# Side-chain requirements of a nanobody directed at a periplasmic heavy metal sensor

The target is a periplasmic heavy metal sensor from Campylobacterota, possibly one domain of it: MLKKSKYLLSAALLGLLVSFTPASQLEAAPMKKGSKPFLIQNPNLPHLTMLVKKMWDSKELALTPKQKKELLQVRKQTLSSVMGLKKKIMPLEQKIAKLSQQGVAPQELKSLVDKVASYKAQATMTHLQCIYDTKKILSKEQLRTLLHK

The starting binder is a nanobody: QVQLQESGGGLVQAGGSLRLSCAASEHTFNPYIVGWFRQAPGKEREFVAAIDWSSGSTYYADSVKGRFTISRDNAKRTQYLQMSSLKPEDTAVYYCAADFLGGTLRKPELVDYWGQGTQVTVSS

This is the structural model for those sequences.
């Protein structure tokens, strides 16, 4: 499970695919639209609240008014948690980067790194909760439609 | 919490121009899409324009195409709506809007964060 997140974190290098050049695995790549570098990057952990918004009025998805209300509540809860965690993570990452640039030894950064890791774990739990809550609202057929399965 | 603040509204003659600005209060606010909606008296809030923050792709309501231009300044965390060839029917409260978690910014109910609104009045 954890090994698959490494693929997504490094996937921006040059793009080896049919439509992307392959050689950028280690270079600074442009941040992709919708990138969430704090989270496990795996196709089996989809960003359902984004997919639902993209198909909000789709006849194929056919969300009911009750489902729309419940999905907006899930999105609001997810939004609040993600914003709160981002406000805690970003300043700590900036501080770690600054201290590293000043030559501070890695062992002296451990407490800051551990704190960031704890907040990133909370971000993963938020993502898993969002998937869980969204799946409870949708039918199996609706979920297959979102995932093109 | 995140606050979006509009500025640049006011009274202008038909055919005139205004530029609206919207800034976020938090430097950690990195939305996927930002844009504008407007609401005239007695009407529902309607989409005006949006810009995808990373790609710079722009989208406009048919009623404003060719007259309005949306843009962004990443360093200032600010988006702009340049309004030209203004008409009396453009009179409305203009709201800054953002999509933070990804998706779309096409309907009011799908907006993650709103601004407080700025009045634009176009006199004949």
């Amino acid at each position: 499970m954890l090994k698959k997140s490494k693929y997504l974190l490094s996937a921006a290098l040059l793009g080896l695919l049919v439509s992307f050049t392959p050689a950028s695995q280690l270079e600074a790549a442009p941040m992709k639209k919708g990138s969430k570098p704090f989270l496990i990057q795996n196709p089996n952990l989809p960003h359902l609240t984004m997919l639902v918004k993209k198909m909000w009025d789709s006849k194929e998805l056919a969300l009911t008014p009750k489902q729309k209300k419940e999905l907006l509540q899930v999105r609001k809860q997810t939004l609040s948690s993600v914003m709160g965690l981002k406000k805690k993570i970003m300043p700590l990452e900036q501080k770690i980067a600054k201290l590293s640039q000043q030559g501070v030894a890695p062992q002296e950064l451990k407490s800051l790194v551990d704190k960031v890791a704890s907040y990133k774990a909370q971000a993963t739990m938020t993502h898993l909760q969002c998937i869980y809550d969204t799946k409870k609202i949708l039918s199996k057929e609706q979920l297959r439609t979102l995932l093109h399965k | 919490q995140v606050q979006l603040q509009e500025s640049g509204g006011g009274l202008v003659q038909a055919g005139g121009s205004l530029r609206l600005s919207c800034a976020a209060s938090e430097h950690t606010f990195n939305p996927y899409i930002v844009g504008w909606f407007r609401q005239a008296p007695g009407k529902e809030r309607e989409f005006v324009a949006a810009i995808d923050w990373s790609s710079g792709s722009t989208y406009y309501a048919d009623s404003v195409k060719g007259r309005f231009t949306i843009s962004r300044d990443n360093a200032k965390r600010t988006q702009y709506l340049q309004m030209s060839s203004l008409k009396p029917e453009d009179t409305a409260v203009y709201y800054c809007a953002a999509d933070f978690l990804g998706g779309t910014l096409r309907k009011p109910e799908l907006v993650d964060y709103w601004g407080q609104g700025t009045q634009v009045t176009v006199s004949s």

The site is largely helical. Target Leu79, Val82 and Met83 offer a nonpolar surface, flanked by Lys53 and Arg75 on one side and by Lys86, Lys87 and Met90 on the other. Target loops contribute Lys33, Gly34, Trp56 and Asp57. The nanobody engages the site mainly through CDR3 and CDR1.

Numbering is sequential along each chain and follows no antibody scheme. Every substitution is in the nanobody, and each round is compared with the template, the best design so far. All structures and changes in binding described here are predictions, not measurements.

## CDR3 and its neighbouring loops

The first round changes Phe100 to Leu, and predicted affinity is essentially unchanged. Both side chains lie against target Leu79 and Met83, suggesting that this surface needs nonpolar cover but not an aromatic ring. The template keeps Phe100.

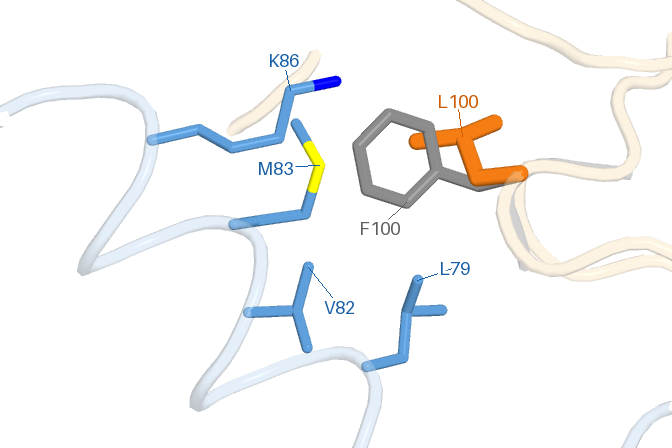
Phe100 to Leu beside target Leu79 and Met83, with the old side chain gray, the new one orange and target residues blue. Dashes in these pictures mark polar contacts in a single prediction; the text follows the consensus of the predictions, so the two can differ.

Round 2 combines Tyr32 to Ser, Phe100 to Leu and Gly102 to Ile. Computed binding falls sharply, and no reliable complex emerges. In the template, Tyr32 rests on target Lys33 and Gly34 and hydrogen-bonds to the Gly34 backbone, while the Gly102 backbone bonds to target Arg75. Since Leu100 is tolerated alone, suspicion falls on the lost ring or the bulk added at 102.

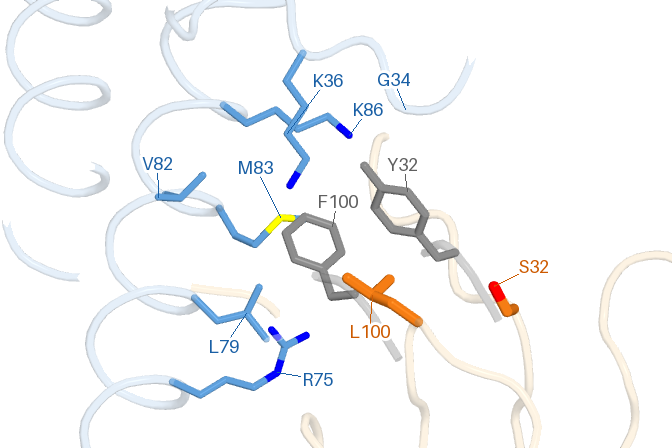
Phe100 to Leu and Tyr32 to Ser, with target Gly34, Leu79 and Met83.

Phe29 to Met with Leu110 to Ser, in round 3, is predicted to be severely damaging and leaves the pose uncertain. Phe29 normally contacts target Met83. Leu110 lies against target Lys53 and Trp56, with a backbone hydrogen bond to Lys53. Serine could keep that bond but offers little nonpolar surface, though either change may be responsible.

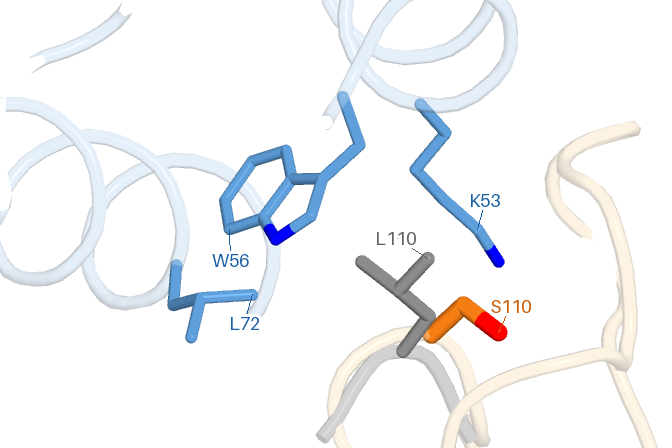
Leu110 to Ser, overlaid on the template's pose, near target Lys53 and Trp56.

In round 4, Asp52 to Val and Leu101 to Val make the modelled interaction much weaker, with no dependable placement. Asp52 has no persistent target contact, whereas Leu101 nestles among target Arg75, Thr78, Leu79 and Val82. Valine may be too short for this hollow, although an effect of Val52 on the nanobody itself cannot be excluded.

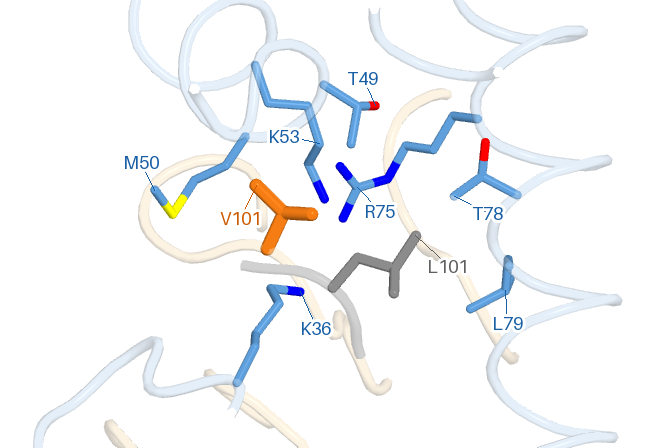
Leu101 to Val, overlaid on the template's pose, among target Arg75, Thr78 and Leu79.

Round 5 pairs Leu110 to Gln with Asp112 to Tyr. Predicted affinity is far lower, and the binding mode is unresolved. The pair puts a polar amide beside target Trp56 and removes the carboxylate that forms a salt bridge with target Arg75. Either could be costly.

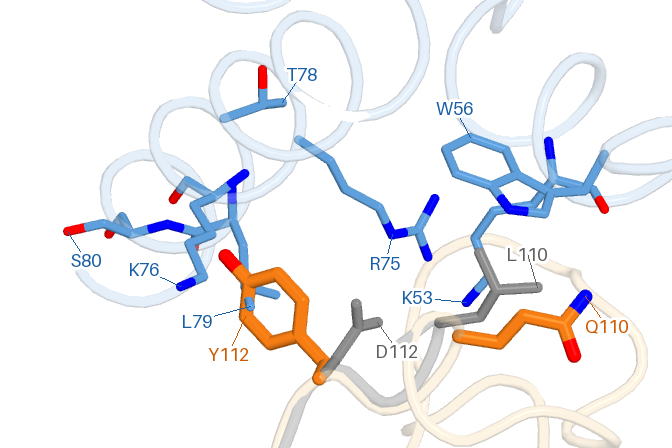
Asp112 to Tyr and Leu110 to Gln, overlaid on the template's pose, with target Lys53, Trp56 and Arg75.

Ser54 to Asp, Leu110 to Thr and Tyr113 to Ile, in round 6, are together computed to be highly unfavorable, and no trustworthy pose results. Ser54 only grazes target Lys33, but Tyr113 covers target Leu79 and Met83. Shortening both Tyr113 and Leu110 plausibly thins the packing on separate patches.

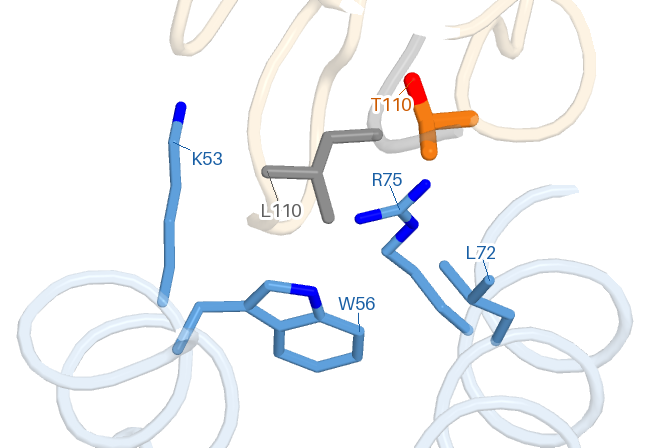
Leu110 to Thr beside target Lys53 and Trp56.

Round 7 changes only Asp99 to Trp, and computed binding drops steeply, leaving no credible complex. Asp99 forms salt bridges with target Lys53 and Arg75. A bulky, neutral indole cannot balance these charges and may also crowd them.

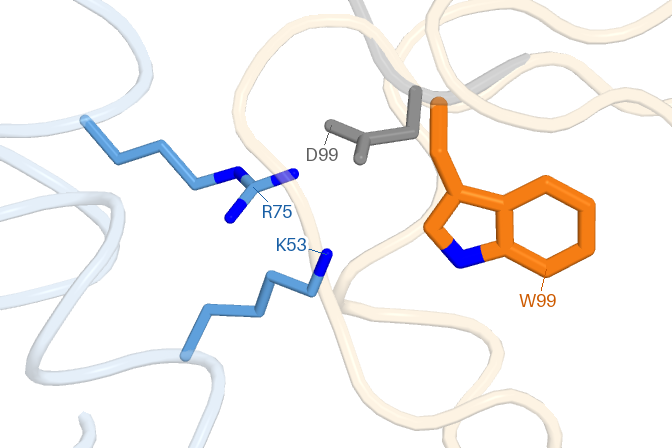
Asp99 to Trp with target Lys53 and Arg75.

## The CDR1 rim and the CDR3 contacts around Lys53

With Asn30 to Ser in round 8, the modelled interaction gets stronger. Asn30 brushes target Lys86, whereas Ser30 brushes target Lys33. Nanobody Phe29 gains packing against Lys86, while Phe100 loses its contact with target Leu79. The smaller residue may let CDR1 settle differently, but the contacts do not clearly explain the gain. Ser30 enters the template.

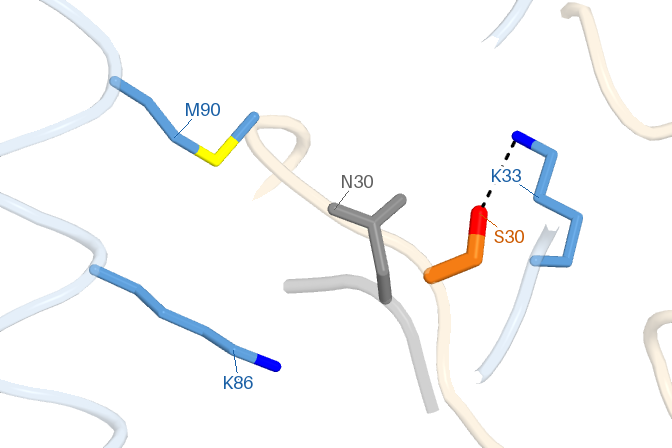
Asn30 to Ser with target Lys33, Lys86 and Met90.

Round 9 introduces Trp53 to Thr and Leu101 to Phe. Predicted affinity is much lower, and the model finds no convincing pose. Nanobody Trp53 has only a glancing contact with target Lys33, so a rigid ring in the Leu101 hollow is the likelier, though unproven, cause.

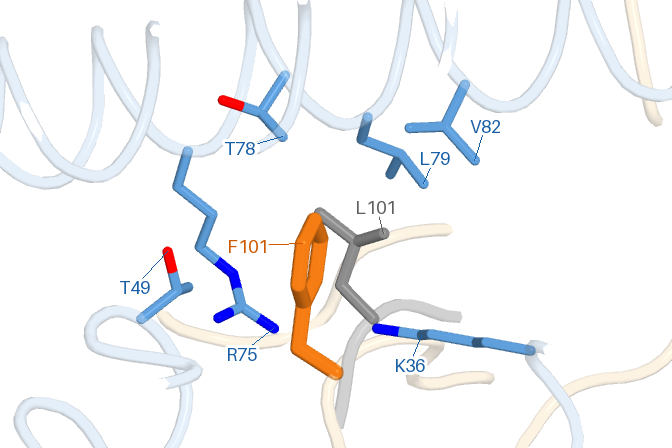
Leu101 to Phe among target Arg75, Thr78, Leu79 and Val82.

Thr104 to Ile, alone in round 10, is predicted to be very damaging, with no secure placement. Thr104 leans on target Lys53 and bonds to it through the backbone. Isoleucine replaces the hydroxyl with a larger, nonpolar group, which probably suits this charged neighbourhood poorly.

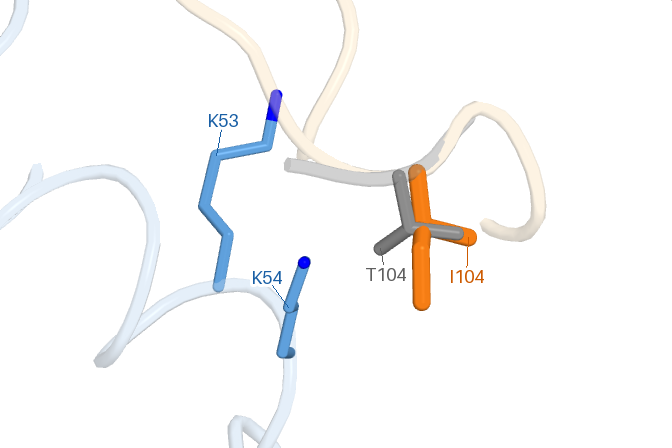
Thr104 to Ile beside target Lys53 and Lys54.

Round 11 makes Tyr59 to Arg and Thr104 to Ser, and computed binding goes up. Ser104 retains the backbone bond and packing with target Lys53, which gains a salt bridge to nanobody Asp112. Position 59 makes no lasting target contact before or after. A smaller hydroxyl side chain may give Lys53 more room, but the two effects are not separated. Both substitutions are carried forward.

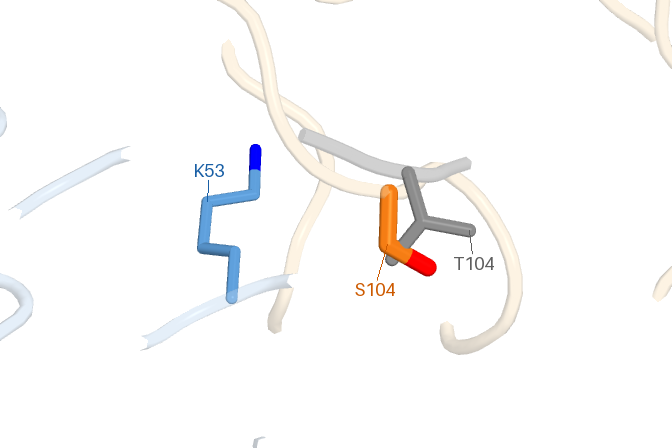
Thr104 to Ser beside target Lys53.

## The helical face from Lys53 to Met90

Thr28 to Tyr, Phe100 to Met and Arg106 to Thr make up round 12, and predicted affinity is higher. Thr28 reaches only target Met90, whereas Tyr28 spreads across Met83, Lys86, Lys87 and Met90. An aromatic ring is well suited to methionines and the hydrocarbon stems of lysines. Met100 holds target Met83 and restores contact with Leu79, and position 106 stays clear of the target.

Elsewhere, Leu101 gains target Thr49 and Tyr113 packs against Met83, while Phe29 loses Met83 and Tyr32 loses target Lys36. Broader nonpolar cover plausibly explains the improvement, though no substitution is isolated. All three join the template.

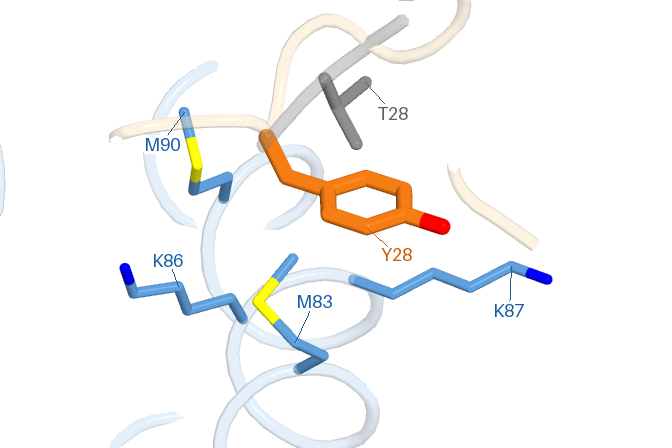
Thr28 to Tyr across target Met83, Lys86, Lys87 and Met90.

In round 13, Ser104 to Tyr makes the modelled interaction far weaker. Tyr104 keeps the backbone bond to target Lys53 and even packs against Lys53 and Lys54. However, nanobody Glu109 now lies near the like-charged target Asp57, and Tyr113 loses target Leu79. As with isoleucine, added bulk appears to disturb the loop, despite the hydroxyl.

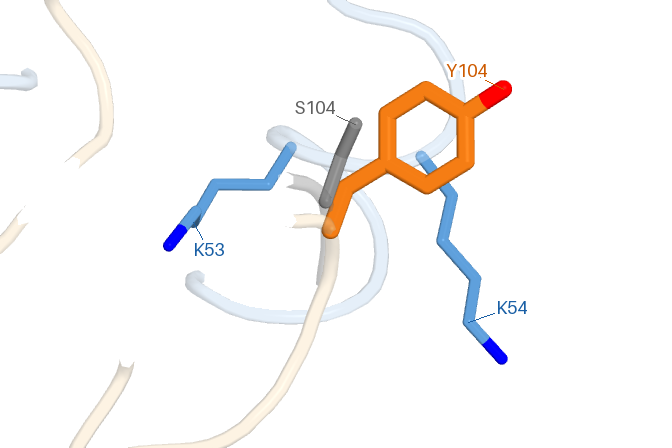
Ser104 to Tyr with target Lys53 and Lys54.

Round 14 combines His27 to Tyr, Leu101 to Ser and Asp112 to Trp. The set is computed to be strongly unfavorable, and its pose is unreliable. His27 merely skims target Met90 and Gln94. The other changes would largely empty the Leu101 hollow and remove a salt bridge to target Arg75, making them the more likely causes.

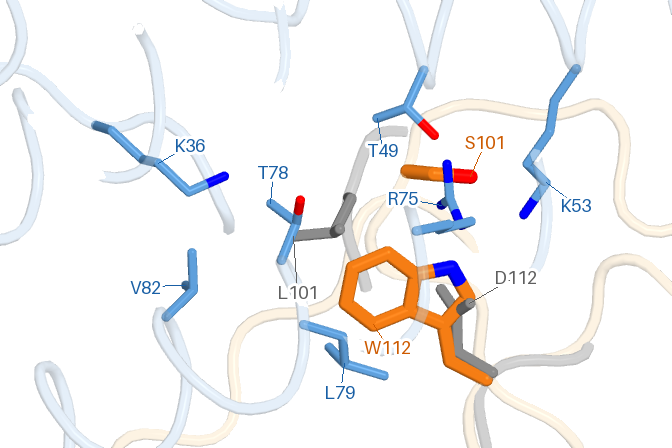
Leu101 to Ser and Asp112 to Trp, overlaid on the template's pose, with target Arg75, Thr78 and Leu79.

Leu101 to Met, in round 15, is predicted to be tolerated, with no clear gain or loss. Methionine keeps target Arg75, Thr78 and Leu79 but gives up Thr49 and Val82. A flexible nonpolar chain of similar volume apparently suffices. The template retains leucine.

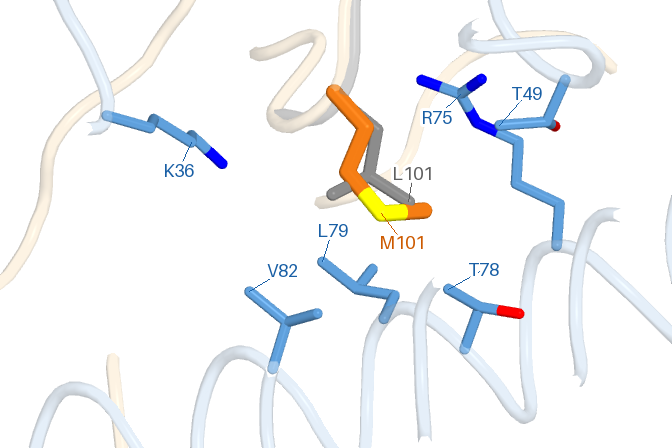
Leu101 to Met among target Thr49, Arg75, Thr78, Leu79 and Val82.

With Ser54 to Lys, Gly102 to Ala and Tyr113 to Asn in round 16, computed binding goes down heavily and the complex is poorly defined. Lys54 in the nanobody would bring positive charge near target Lys32 and Lys33. Ala102 could hinder the backbone bond to target Arg75, and Asn113 is a poor cover for target Leu79 and Met83. Any of these may contribute.

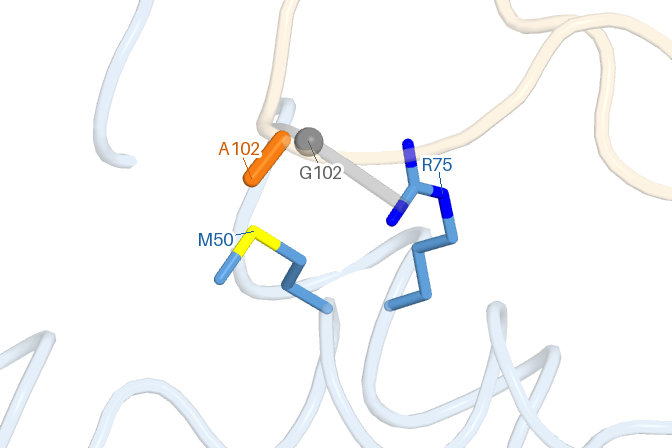
Gly102 to Ala near target Met50 and Arg75.

Round 17 reverts Tyr28 to Thr and Met100 to Phe and adds Leu101 to Trp. Predicted affinity is far lower. Thr28 again reaches only target Met90, while Phe100 still covers Leu79 and Met83. Trp101 contacts target Thr49, Arg75 and Thr78 but loses Leu79 and Val82. Gly102 loses its bond to Arg75 and Tyr113 loses Met83, although Glu26 gains a salt bridge with target Lys87. The indole may displace CDR3, but the reversions could share the cost.

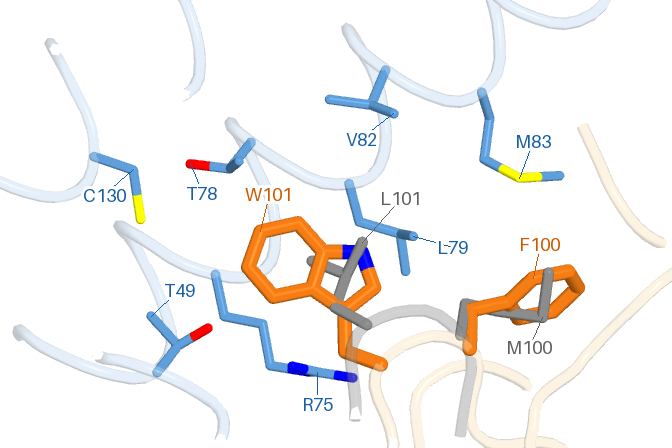
Leu101 to Trp and Met100 to Phe, with target Arg75, Thr78, Leu79 and Met83.

In round 18, Tyr28 to Thr, Asp99 to Leu and Asp112 to Glu are predicted to be severely damaging, and no firm pose is obtained. Glu112 preserves charge but lengthens the side chain facing target Arg75, and Thr28 gives up the ring's packing. Leu99 cannot form salt bridges with target Lys53 and Arg75, which fits round 7 without proving the cause.

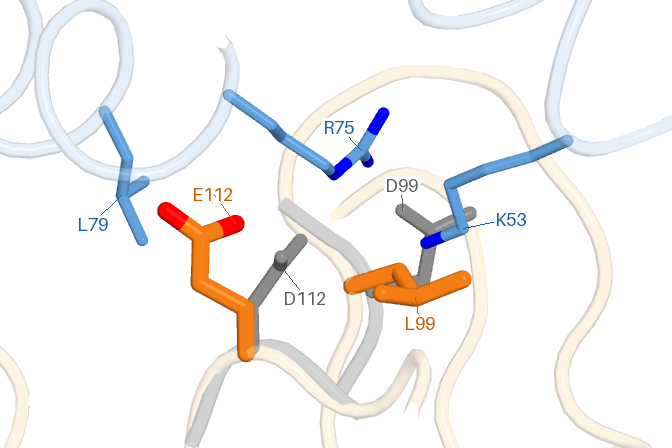
Asp112 to Glu and Asp99 to Leu, overlaid on the template's pose, with target Lys53, Arg75 and Leu79.

## What the target asks of a binder

The best design overall comes from round 12: QVQLQESGGGLVQAGGSLRLSCAASEHYFSPYIVGWFRQAPGKEREFVAAIDWSSGSTRYADSVKGRFTISRDNAKRTQYLQMSSLKPEDTAVYYCAADMLGGSLTKPELVDYWGQGTQVTVSS

It differs from the start at Tyr28, Ser30, Arg59, Met100, Ser104 and Thr106. Its predicted affinity is far higher, and its interface is modelled with confidence.

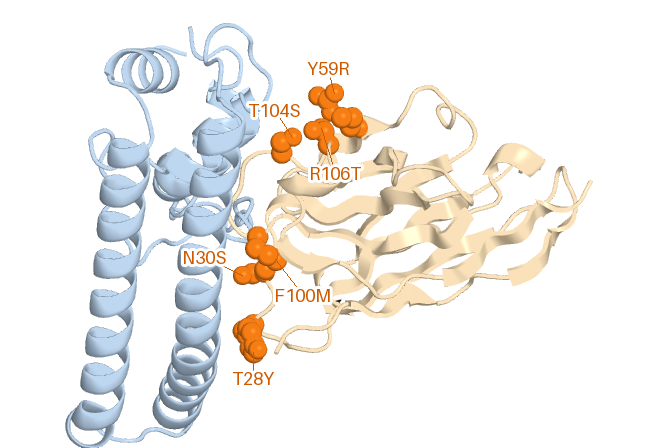
The final complex, with the target pale blue, the nanobody pale orange and side chains that differ from the start as orange spheres.

The predictions favor acidic partners for target Lys53 and Arg75, supplied by Asp99 and Asp112, with the evidence clearest for Asp99. The target's nonpolar face is best covered by Leu or Met at 101, by Met, Phe or Leu at 100, and by Tyr113. Tyr28 extends that cover towards target Met90, with Ser30 favored nearby. Position 104 suits a small polar residue, Ser or Thr.

The best design also keeps Gly102 bonded to target Arg75, Glu109 and Leu110 against target Trp56, and Lys107 paired with target Asp57, though near the like-charged target Lys68.

The predictions argue most directly against bulk at 104 and a large neutral residue at 99. They also discourage short or aromatic residues at 101, polar residues at 110, and replacement of Gly102, Asp112 or Tyr113, although that evidence comes only from combined substitutions.